Fitting a nanobody to a bacterial Hsp90 activator homologue

The target is a bacterial protein containing an Activator of Hsp90 ATPase homologue 1/2-like C-terminal domain: MTTLPAAAFDPALDLELKREVAVPPHLVWRAWTEPALLTQWFTPAPWRTTHCEIDLRPGGQFRTVMEGPNGEKNDSTGCFLFVVPETLLVFTDALGPGYRPLGSGFMTASIAIEPTATGTLYTARALHKDEAGRKQHEEMGFQQGWGTALDQLVALVRGM

The starting binder is a nanobody: QVQLVESGGGLVQAGGSLRLSCAASGSISSNRVIGWYRQAPGKQRELVAAIFRGEITKYADSVKGRFTISRDNAKNTVYLQMNSLKPGDTAVYYCNLESMLMFVKDTYWGQGTQVTVSS

Folding the sequences together gives this model.
Amino acid sequence: MTTLPAAAFDPALDLELKREVAVPPHLVWRAWTEPALLTQWFTPAPWRTTHCEIDLRPGGQFRTVMEGPNGEKNDSTGCFLFVVPETLLVFTDALGPGYRPLGSGFMTASIAIEPTATGTLYTARALHKDEAGRKQHEEMGFQQGWGTALDQLVALVRGM
Amino acid sequence: QVQLVESGGGLVQAGGSLRLSCAASGSISSNRVIGWYRQAPGKQRELVAAIFRGEITKYADSVKGRFTISRDNAKNTVYLQMNSLKPGDTAVYYCNLESMLMFVKDTYWGQGTQVTVSS
């Protein structure tokens, strides 16, 4: 199996969180791919993911329902683009199940999982349509938000 | 859902000041970007000022040094102090609250408040 075909990082369009975490790759994969686990870490507190549907295959549904501390509710659906067990997950909000165009989208995300001597090298990338989208995402706190979510994932899997 | 209610707009002579308020129905402090936008007739809505994570503020070049954004988290309220107002500042001003939810941007807008600056 190969990495994502267009794997070169584009600093004009892409954002990246890269960290080594002291948890096994197979648990990182489970946290991402099992709805019962994903709902426990996926959005930074005090938001919560209250429901998740995962059809883990290319073109399969990726749906999340999130609720905020002030009664906010977000119900989002996209699809997976590339699924390599315990190695790589790619998904987008630009396409719905079966690759149906949604008219708009914010990003395509890739999650690369690589084993290390002490755990996992976790590389998360957000790919944007244009420089304005990348800039907006960065200014809204990509590193802090995705970093907090990763911290929550690590805490979850350590308690397993 | 979070509701945002702007107030403090009105008619003011050039050189004058106004303070806009935006009352939120819930917390404005956690993982949110808070801002003011404006839209003049026939123009696109544009950013005026925003508070990002870490209390980082940004301003449109056209308002730097004249406008100040602030917030009172205890009152769930965001303010825009507008000094040295010019006729070109005439617009409907909107309060905005945004969060990133992993791969989804969640956004709320107020109804707007009119600011009119006369010569």
């Amino acid at each position: 199996m190969t990495t994502l075909p267009a794997a070169a990082f584009d600093p004009a369009l892409d954002l990246e969180l890269k960290r080594e975490v002291a948890v096994p790759p197979h648990l990182v994969w489970r946290a991402w791919t099992e709805p019962a686990l994903l709902t426990q870490w996926f959005t930074p507190a005090p938001w919560r993911t209250t429901h998740c549907e995962i059809d883990l295959r290319p073109g399969g549904q990726f749906r999340t329902v999130m609720e905020g501390p002030n009664g906010e509710k977000n119900d989002s659906t996209g699809c997976f683009l590339f699924v390599v067990p315990e190695t790589l997950l790619v998904f987008t909000d630009a396409l719905g199940p079966g690759y149906r165009p949604l008219g708009s989208g914010f990003m395509t995300a890739s999650i690369a999982i690589e084993p290390t001597a002490t755990g996992t090298l976790y590389t998360a990338r957000a790919l944007h349509k244009d420089e304005a989208g990348r800039k907006q995402h960065e200014e809204m706190g990509f590193q802090q938000g995705w970093g907090t979510a990763l911290d929550q994932l690590v805490a979850l899997v350590r308690g397993m | 859902q979070v509701q945002l209610v702007e107030s403090g707009g009105g008619l003011v002579q050039a050189g004058g000041s106004l303070r806009l308020s935006c009352a939120a129905s819930g917390s404005i402090s956690s993982n949110r970007v808070i801002g003011w936008y404006r839209q003049a007739p026939g123009k696109q809505r544009e950013l005026v000022a925003a508070i990002f994570r870490g209390e980082i503020t940004k301003y449109a070049d056209s308002v730097k040094g004249r406008f100040t954004i602030s917030r009172d988290n205890a009152k769930n309220t965001v303010y825009l102090q507008m000094n040295s107002l010019k006729p070109g500042d005439t617009a409907v001003y909107y309060c905005n609250l945004e969060s990133m939810l992993m791969f989804v941007k969640d956004t709320y807008w107020g109804q707007g408040t009119q600011v009119t600056v006369s010569s």

The site includes target helices (W32, W41, M140, W146), strands (M66, E72, N74) and loops (F42, W47, F106). Numbering is sequential along each chain, and swaps always refer to the binder. Structures are computed, and every verdict on binding comes from a prediction rather than a measurement. Each variant is compared with the working design, the best so far.

Problem: The starting nanobody has no reliable pose. How does N31→D/R53→T/Y108→G, one swap in each CDR loop, compare?

Solution: It ranks lower, so the starting sequence stays. The swaps add an acid and remove two large side chains, but with neither design reliably placed, contacts cannot explain the result.

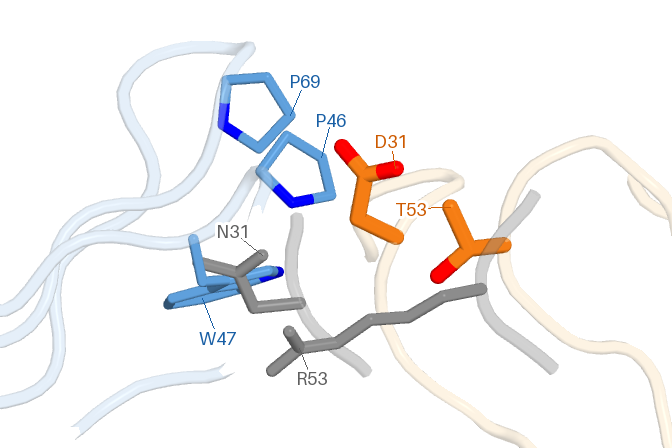
N31→D/R53→T near target P46, W47 and P69, with the old binder laid onto the new pose (old side chains gray, new orange, target blue). The close-ups each come from a single predicted structure, whose polar contacts are dashed; only those that persist from model to model count as bonds in the text.

Problem: What comes of G26→T/E98→K, in CDR1 and CDR3?

Solution: The calculation favors it, and it becomes the working design. A definite pose appears, with binder T26 hydrogen-bonding to target N70 and E72, and binder K98 lying against target E139 and M140. A new hydroxyl and a charge reversal beside an acid both plausibly help, though their effects cannot be separated.

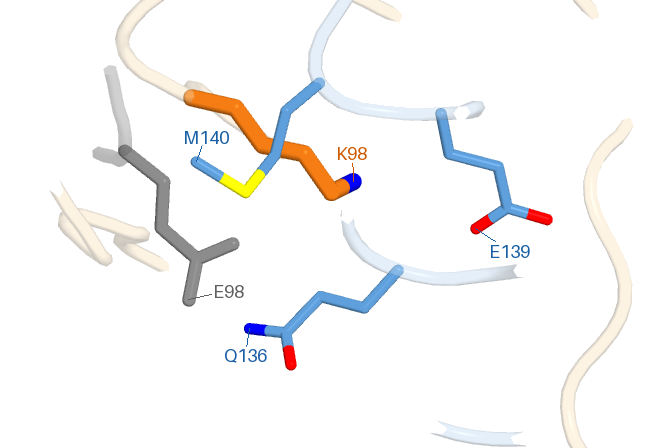
E98→K with target Q136, E139 and M140.

Problem: Does the interface accept the conservative swaps V33→I/L101→I/F103→L?

Solution: This variant ranks far lower. In the working design, binder V33 touches target M140, L101 meets target W47 and M66, and F103 sits among target F62, F91, D93 and M107. The pose now becomes uncertain although all three stay hydrophobic, suggesting that shape matters too.

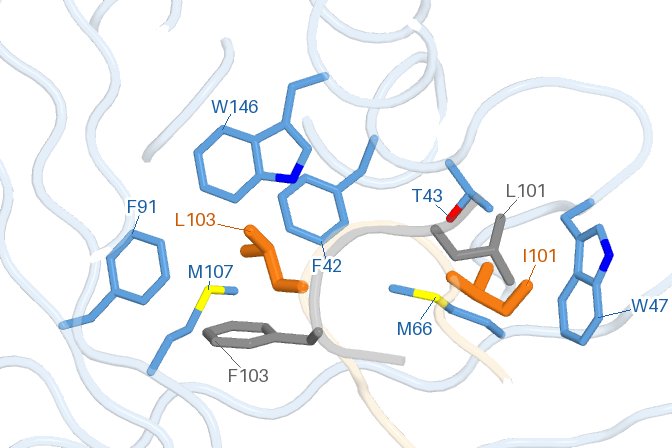
F103→L/L101→I with target F42, W47, M66 and F91.

Problem: What about R53→Q/F103→L/D106→V?

Solution: It is disfavored by the calculation. Binder R53, in CDR2, had hydrogen-bonded to the backbone of target A45, while D106 only grazed target M140. No dependable pose remains. Losing the F103 ring is common to this variant and the previous one, making it a suspect.

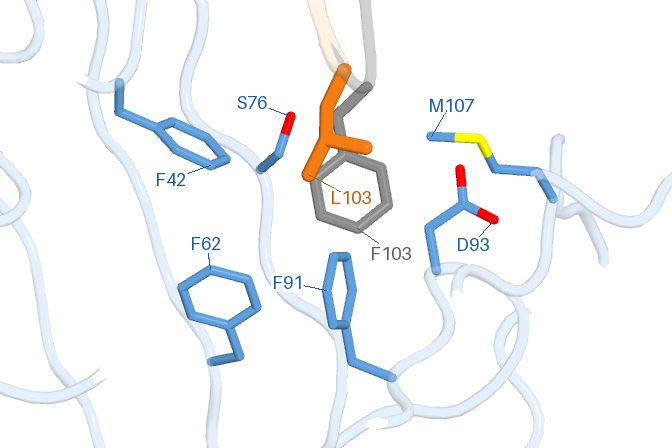
F103→L with target F62, F91, D93 and M107.

Problem: How does S30→N/F103→Y/K105→N fare?

Solution: It ranks much lower. Binder S30 had rested on target P46 and P69, and K105 on target F106, but the variant cannot be placed with confidence. Tyrosine keeps the ring at 103 while bringing a hydroxyl into largely nonpolar surroundings, one possible cost.

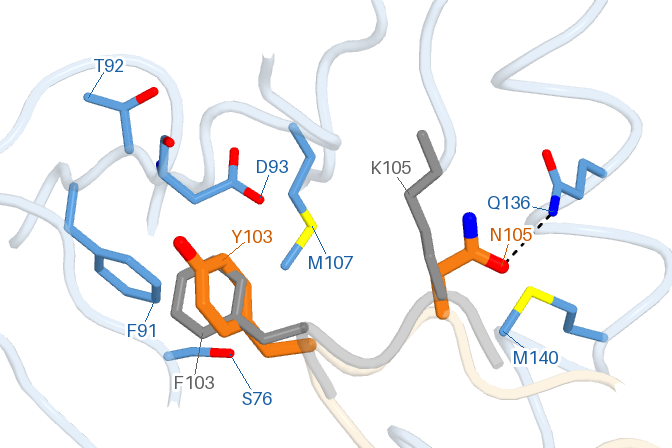
F103→Y/K105→N with target F91, D93, M107 and Q136.

Problem: Where does R32→Y/S99→E, in CDR1 and CDR3, land?

Solution: Lower, and without a settled pose. Tyrosine cannot keep the salt bridge from binder R32 to target E72. Glutamate replaces a serine that skimmed target M140, so both swaps make the binder more negative, which may suit this acid-bearing site poorly.

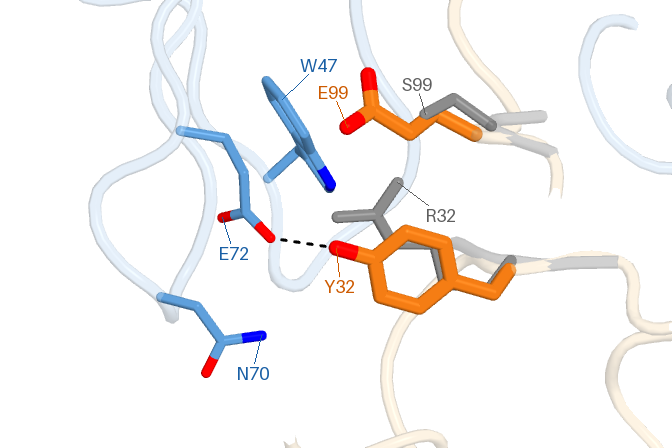
R32→Y/S99→E with target W47, N70 and E72.

Problem: What does R53→N/V104→F do?

Solution: The calculation disfavors it. Binder R53 had reached the backbone of target A45, and V104 had leaned on target N74. Asparagine has less reach and phenylalanine needs more room, but the new pose is too uncertain to show whether either is responsible.

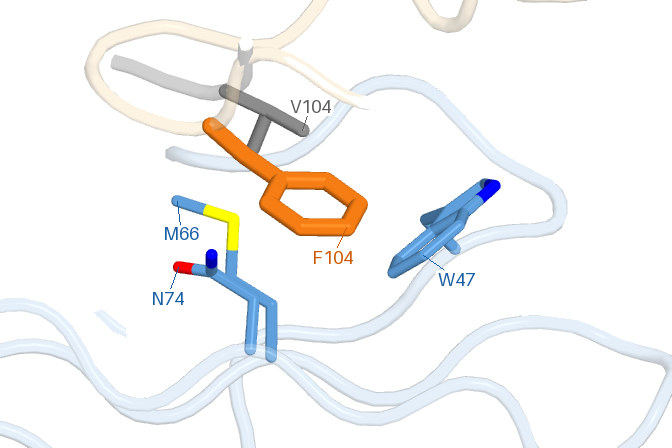
V104→F with target W47, M66 and N74.

Problem: How does S30→F/F52→H/K98→L, spanning all three loops, compare?

Solution: It ranks about level, so the working design stays. In a shifted pose, binder F30 keeps target P69 but loses P46, and H52 gives up the phenylalanine's contacts with target G141 and Q144. Binder L98 meets target Q136 instead of E139 and M140. Gains and losses may cancel, and a positive charge at 98 appears dispensable here.

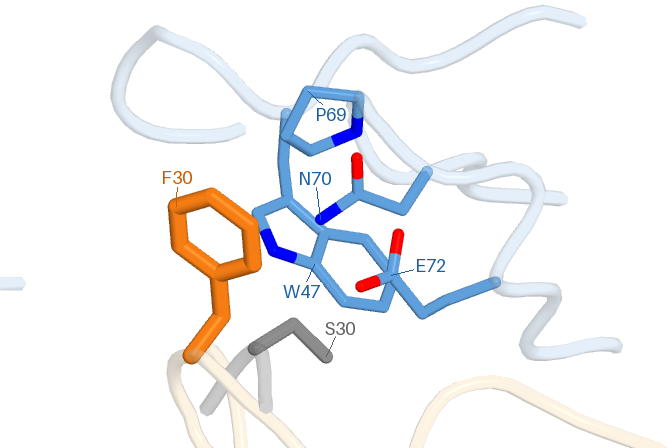
S30→F with target W47, P69, N70 and E72, the old binder laid onto the new pose.

Problem: What follows from N31→L/M100→L/M102→G?

Solution: The variant ranks higher and is carried forward. The pose shifts, and binder L100 trades target Q144 and G145 for the more hydrophobic company of F106, H137 and M140. Binder G102 gives up methionine's packing on target W32, F42 and W146, but its backbone hydrogen-bonds to W146. Binder F103 now reaches target W32, perhaps using the vacated space. These gains seem to outweigh losing the hydrogen bond from binder N31 to target P44 and the salt bridge from binder R32.

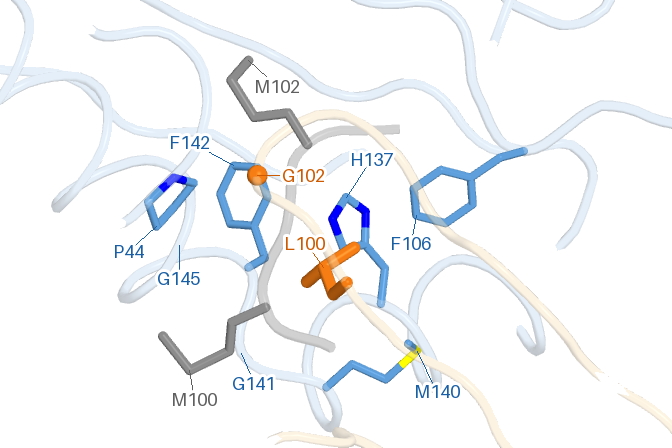
M100→L/M102→G with target F106, H137, M140 and G145.

Problem: How do the bulkier side chains of L100→Y/D106→L fare in CDR3?

Solution: The ranking is essentially unchanged, and the swaps are not kept. Binder Y100 retains leucine's partners and adds a hydrogen bond to target Q136. Binder L106 exchanges a hydrogen bond with target N74 for packing against N74 and W47. Extra contacts need not improve predicted binding.

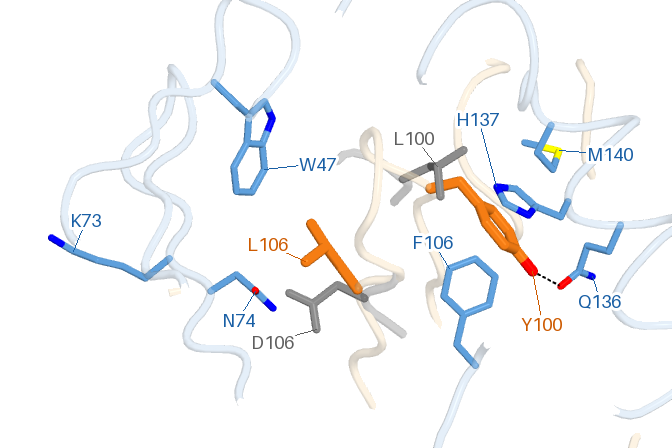
L100→Y/D106→L with target W47, N74, F106 and Q136.

Problem: What is the effect of F52→N/L101→S/V104→P?

Solution: It is strongly disfavored. Binder F52 had touched target E139, L101 had covered target W47, M66 and N74, and V104 had met target M66 and S76. The swaps strip away nonpolar surface and constrain the CDR3 backbone, which may be why no clear pose survives.

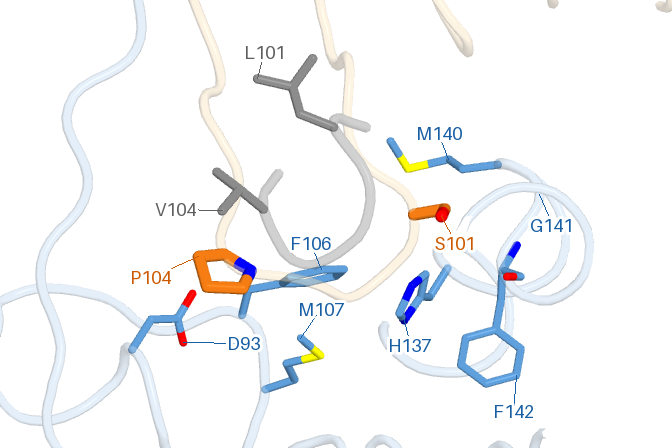
L101→S/V104→P with target F106, M107 and M140, the variant laid onto the earlier pose.

Problem: And F103→G/V104→T?

Solution: This ranks far lower, with no trustworthy pose. Binder F103 had nestled among target W32, W41, F42, W146 and A149, a pocket that glycine cannot fill. Threonine resembles valine in shape but is more polar beside target M66. The missing ring is probably the larger loss.

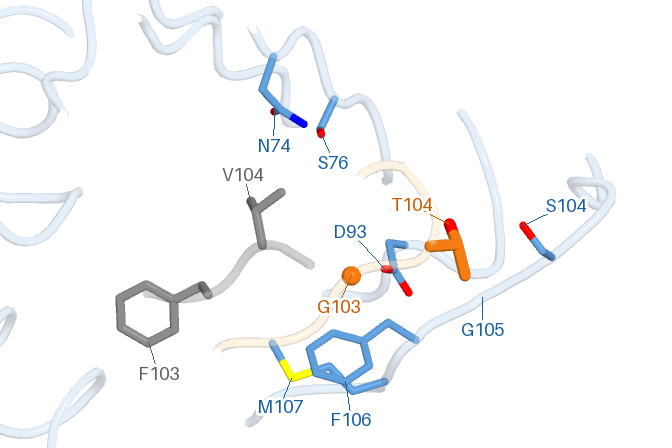
F103→G/V104→T with target N74, S76 and M107, the variant laid onto the earlier pose.

Problem: How does L100→I/F103→N/V104→L turn out?

Solution: The calculation disfavors it heavily and finds no firm pose. Asparagine offers a small polar amide to the target's aromatic pocket, a likely mismatch. The other swaps reshape side chains that had fitted target F106, H137 and M140 (L100) and target M66 and S76 (V104).

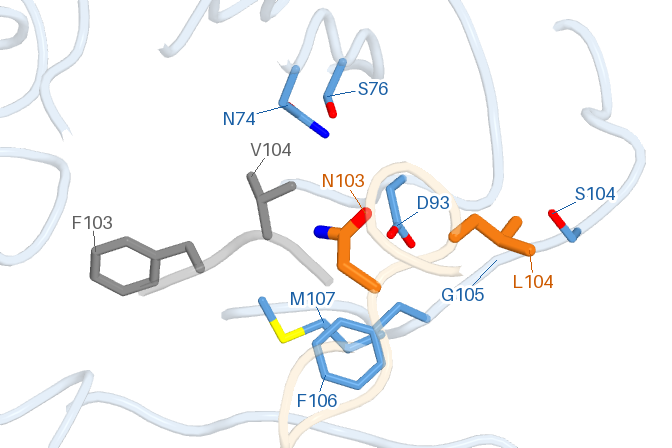
F103→N/V104→L with target N74, S76 and M107, the variant laid onto the earlier pose.

Problem: What happens with R53→S/S99→M/D106→A?

Solution: It ranks far higher and becomes the working design. Binder M99 packs against target W47, where serine had only brushed M140. Binder S53 replaces an arginine with just glancing contacts, and A106 drops the hydrogen bond to target N74. CDR1 also engages, with S30 hydrogen-bonding to target Q144 and L31 touching target G141. Methionine against tryptophan is an attractive explanation, but the swaps share the credit.

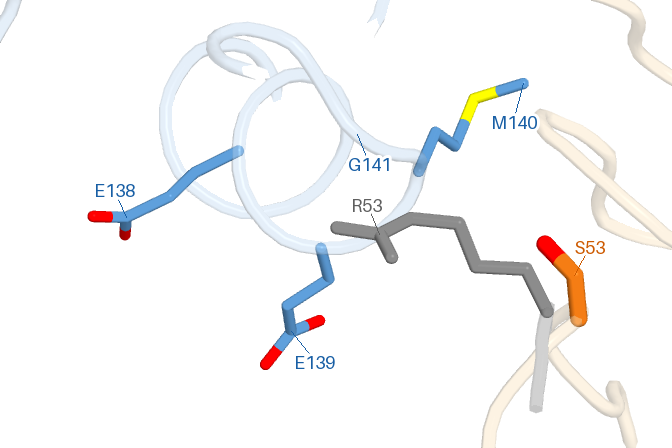
R53→S with target E138, E139, M140 and G141.

Problem: How does T26→G/G54→S/K105→E compare?

Solution: It ranks much lower, in a shifted pose. Binder S54 gains hydrogen bonds to target E139, but G26 loses threonine's hold on target E72. Binder E105 touches target M140, giving up lysine's packing on target F106 and hydrogen bond to Q136. The lost anchors seem to matter more than the new bonds.

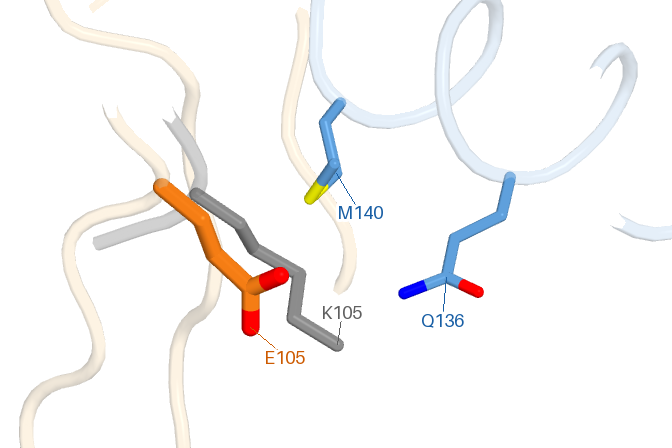
K105→E with target Q136 and M140, the old binder laid onto the new pose.

Problem: What results from L31→F/F103→Y/V104→E?

Solution: The calculation strongly disfavors it. Binder F31 loses leucine's contacts with target G141, Q144 and G145. Binder Y103 stays in the pocket and hydrogen-bonds to target Y122, while E104 bonds to target T64 and N74. Burying polar groups means shedding water, a cost these bonds may not repay.

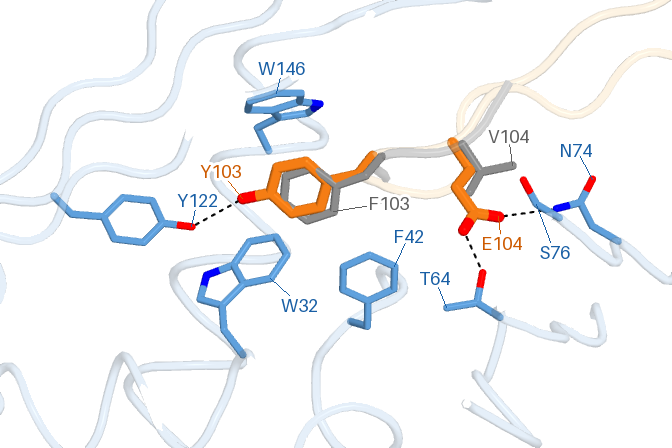
F103→Y/V104→E with target W32, T64, N74 and Y122.

Problem: Where does T26→V/S30→N/L101→G rank?

Solution: Far lower, with the pose in doubt. Valine lacks the hydroxyl that binder T26 offered target E72, and asparagine changes the reach of binder S30, which bonded to target Q144. Glycine removes the leucine covering target W47, M66 and N74. Any of these could contribute.

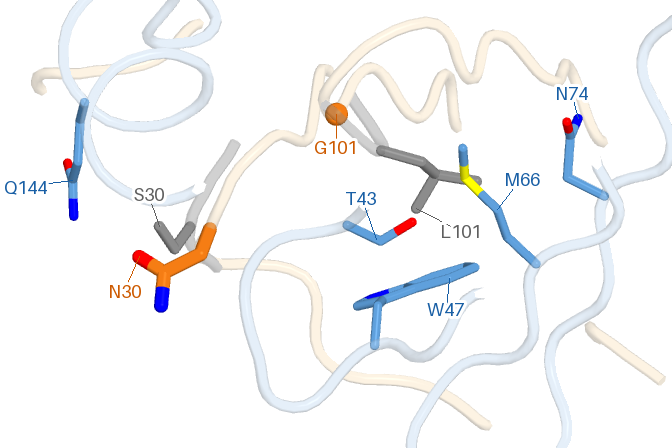
L101→G/S30→N with target T43, W47, M66 and Q144.

The best design overall carries G26→T/N31→L/R53→S/E98→K/S99→M/M100→L/M102→G/D106→A. It ranks far above the start, with a confidently predicted interface: QVQLVESGGGLVQAGGSLRLSCAASTSISSLRVIGWYRQAPGKQRELVAAIFSGEITKYADSVKGRFTISRDNAKNTVYLQMNSLKPGDTAVYYCNLKMLLGFVKATYWGQGTQVTVSS

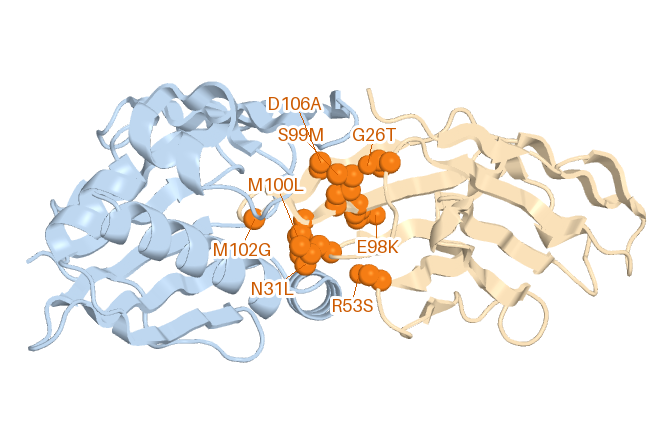
The final complex, target pale blue and binder pale orange, with side chains that differ from the start as orange spheres.

For this target, the predictions favor a hydrophobic CDR3 with polar contacts around it, though swaps always come in groups and individual roles are inferred. At the center, binder F103 fills the pocket of target W32, W41, F42, F91, M107, W146 and A149, beside a glycine at 102 whose backbone bonds to W146. Binder M99, L101 and V104 cover the target's W47 and M66 patch. Binder L100 faces target F106, H137 and M140, where tyrosine also appears acceptable.

At the rim, the predictions favor small hydroxyl side chains at binder 26 and 30 for target E72 and Q144, leucine at 31 against target G141 and G145, and lysine at 105 for target F106 and Q136. They discourage replacing binder L101, F103 or V104, since every variant that does so ranks lower, even with similar side chains. Above all, they argue against trading nonpolar packing for buried polar groups, even when new hydrogen bonds appear.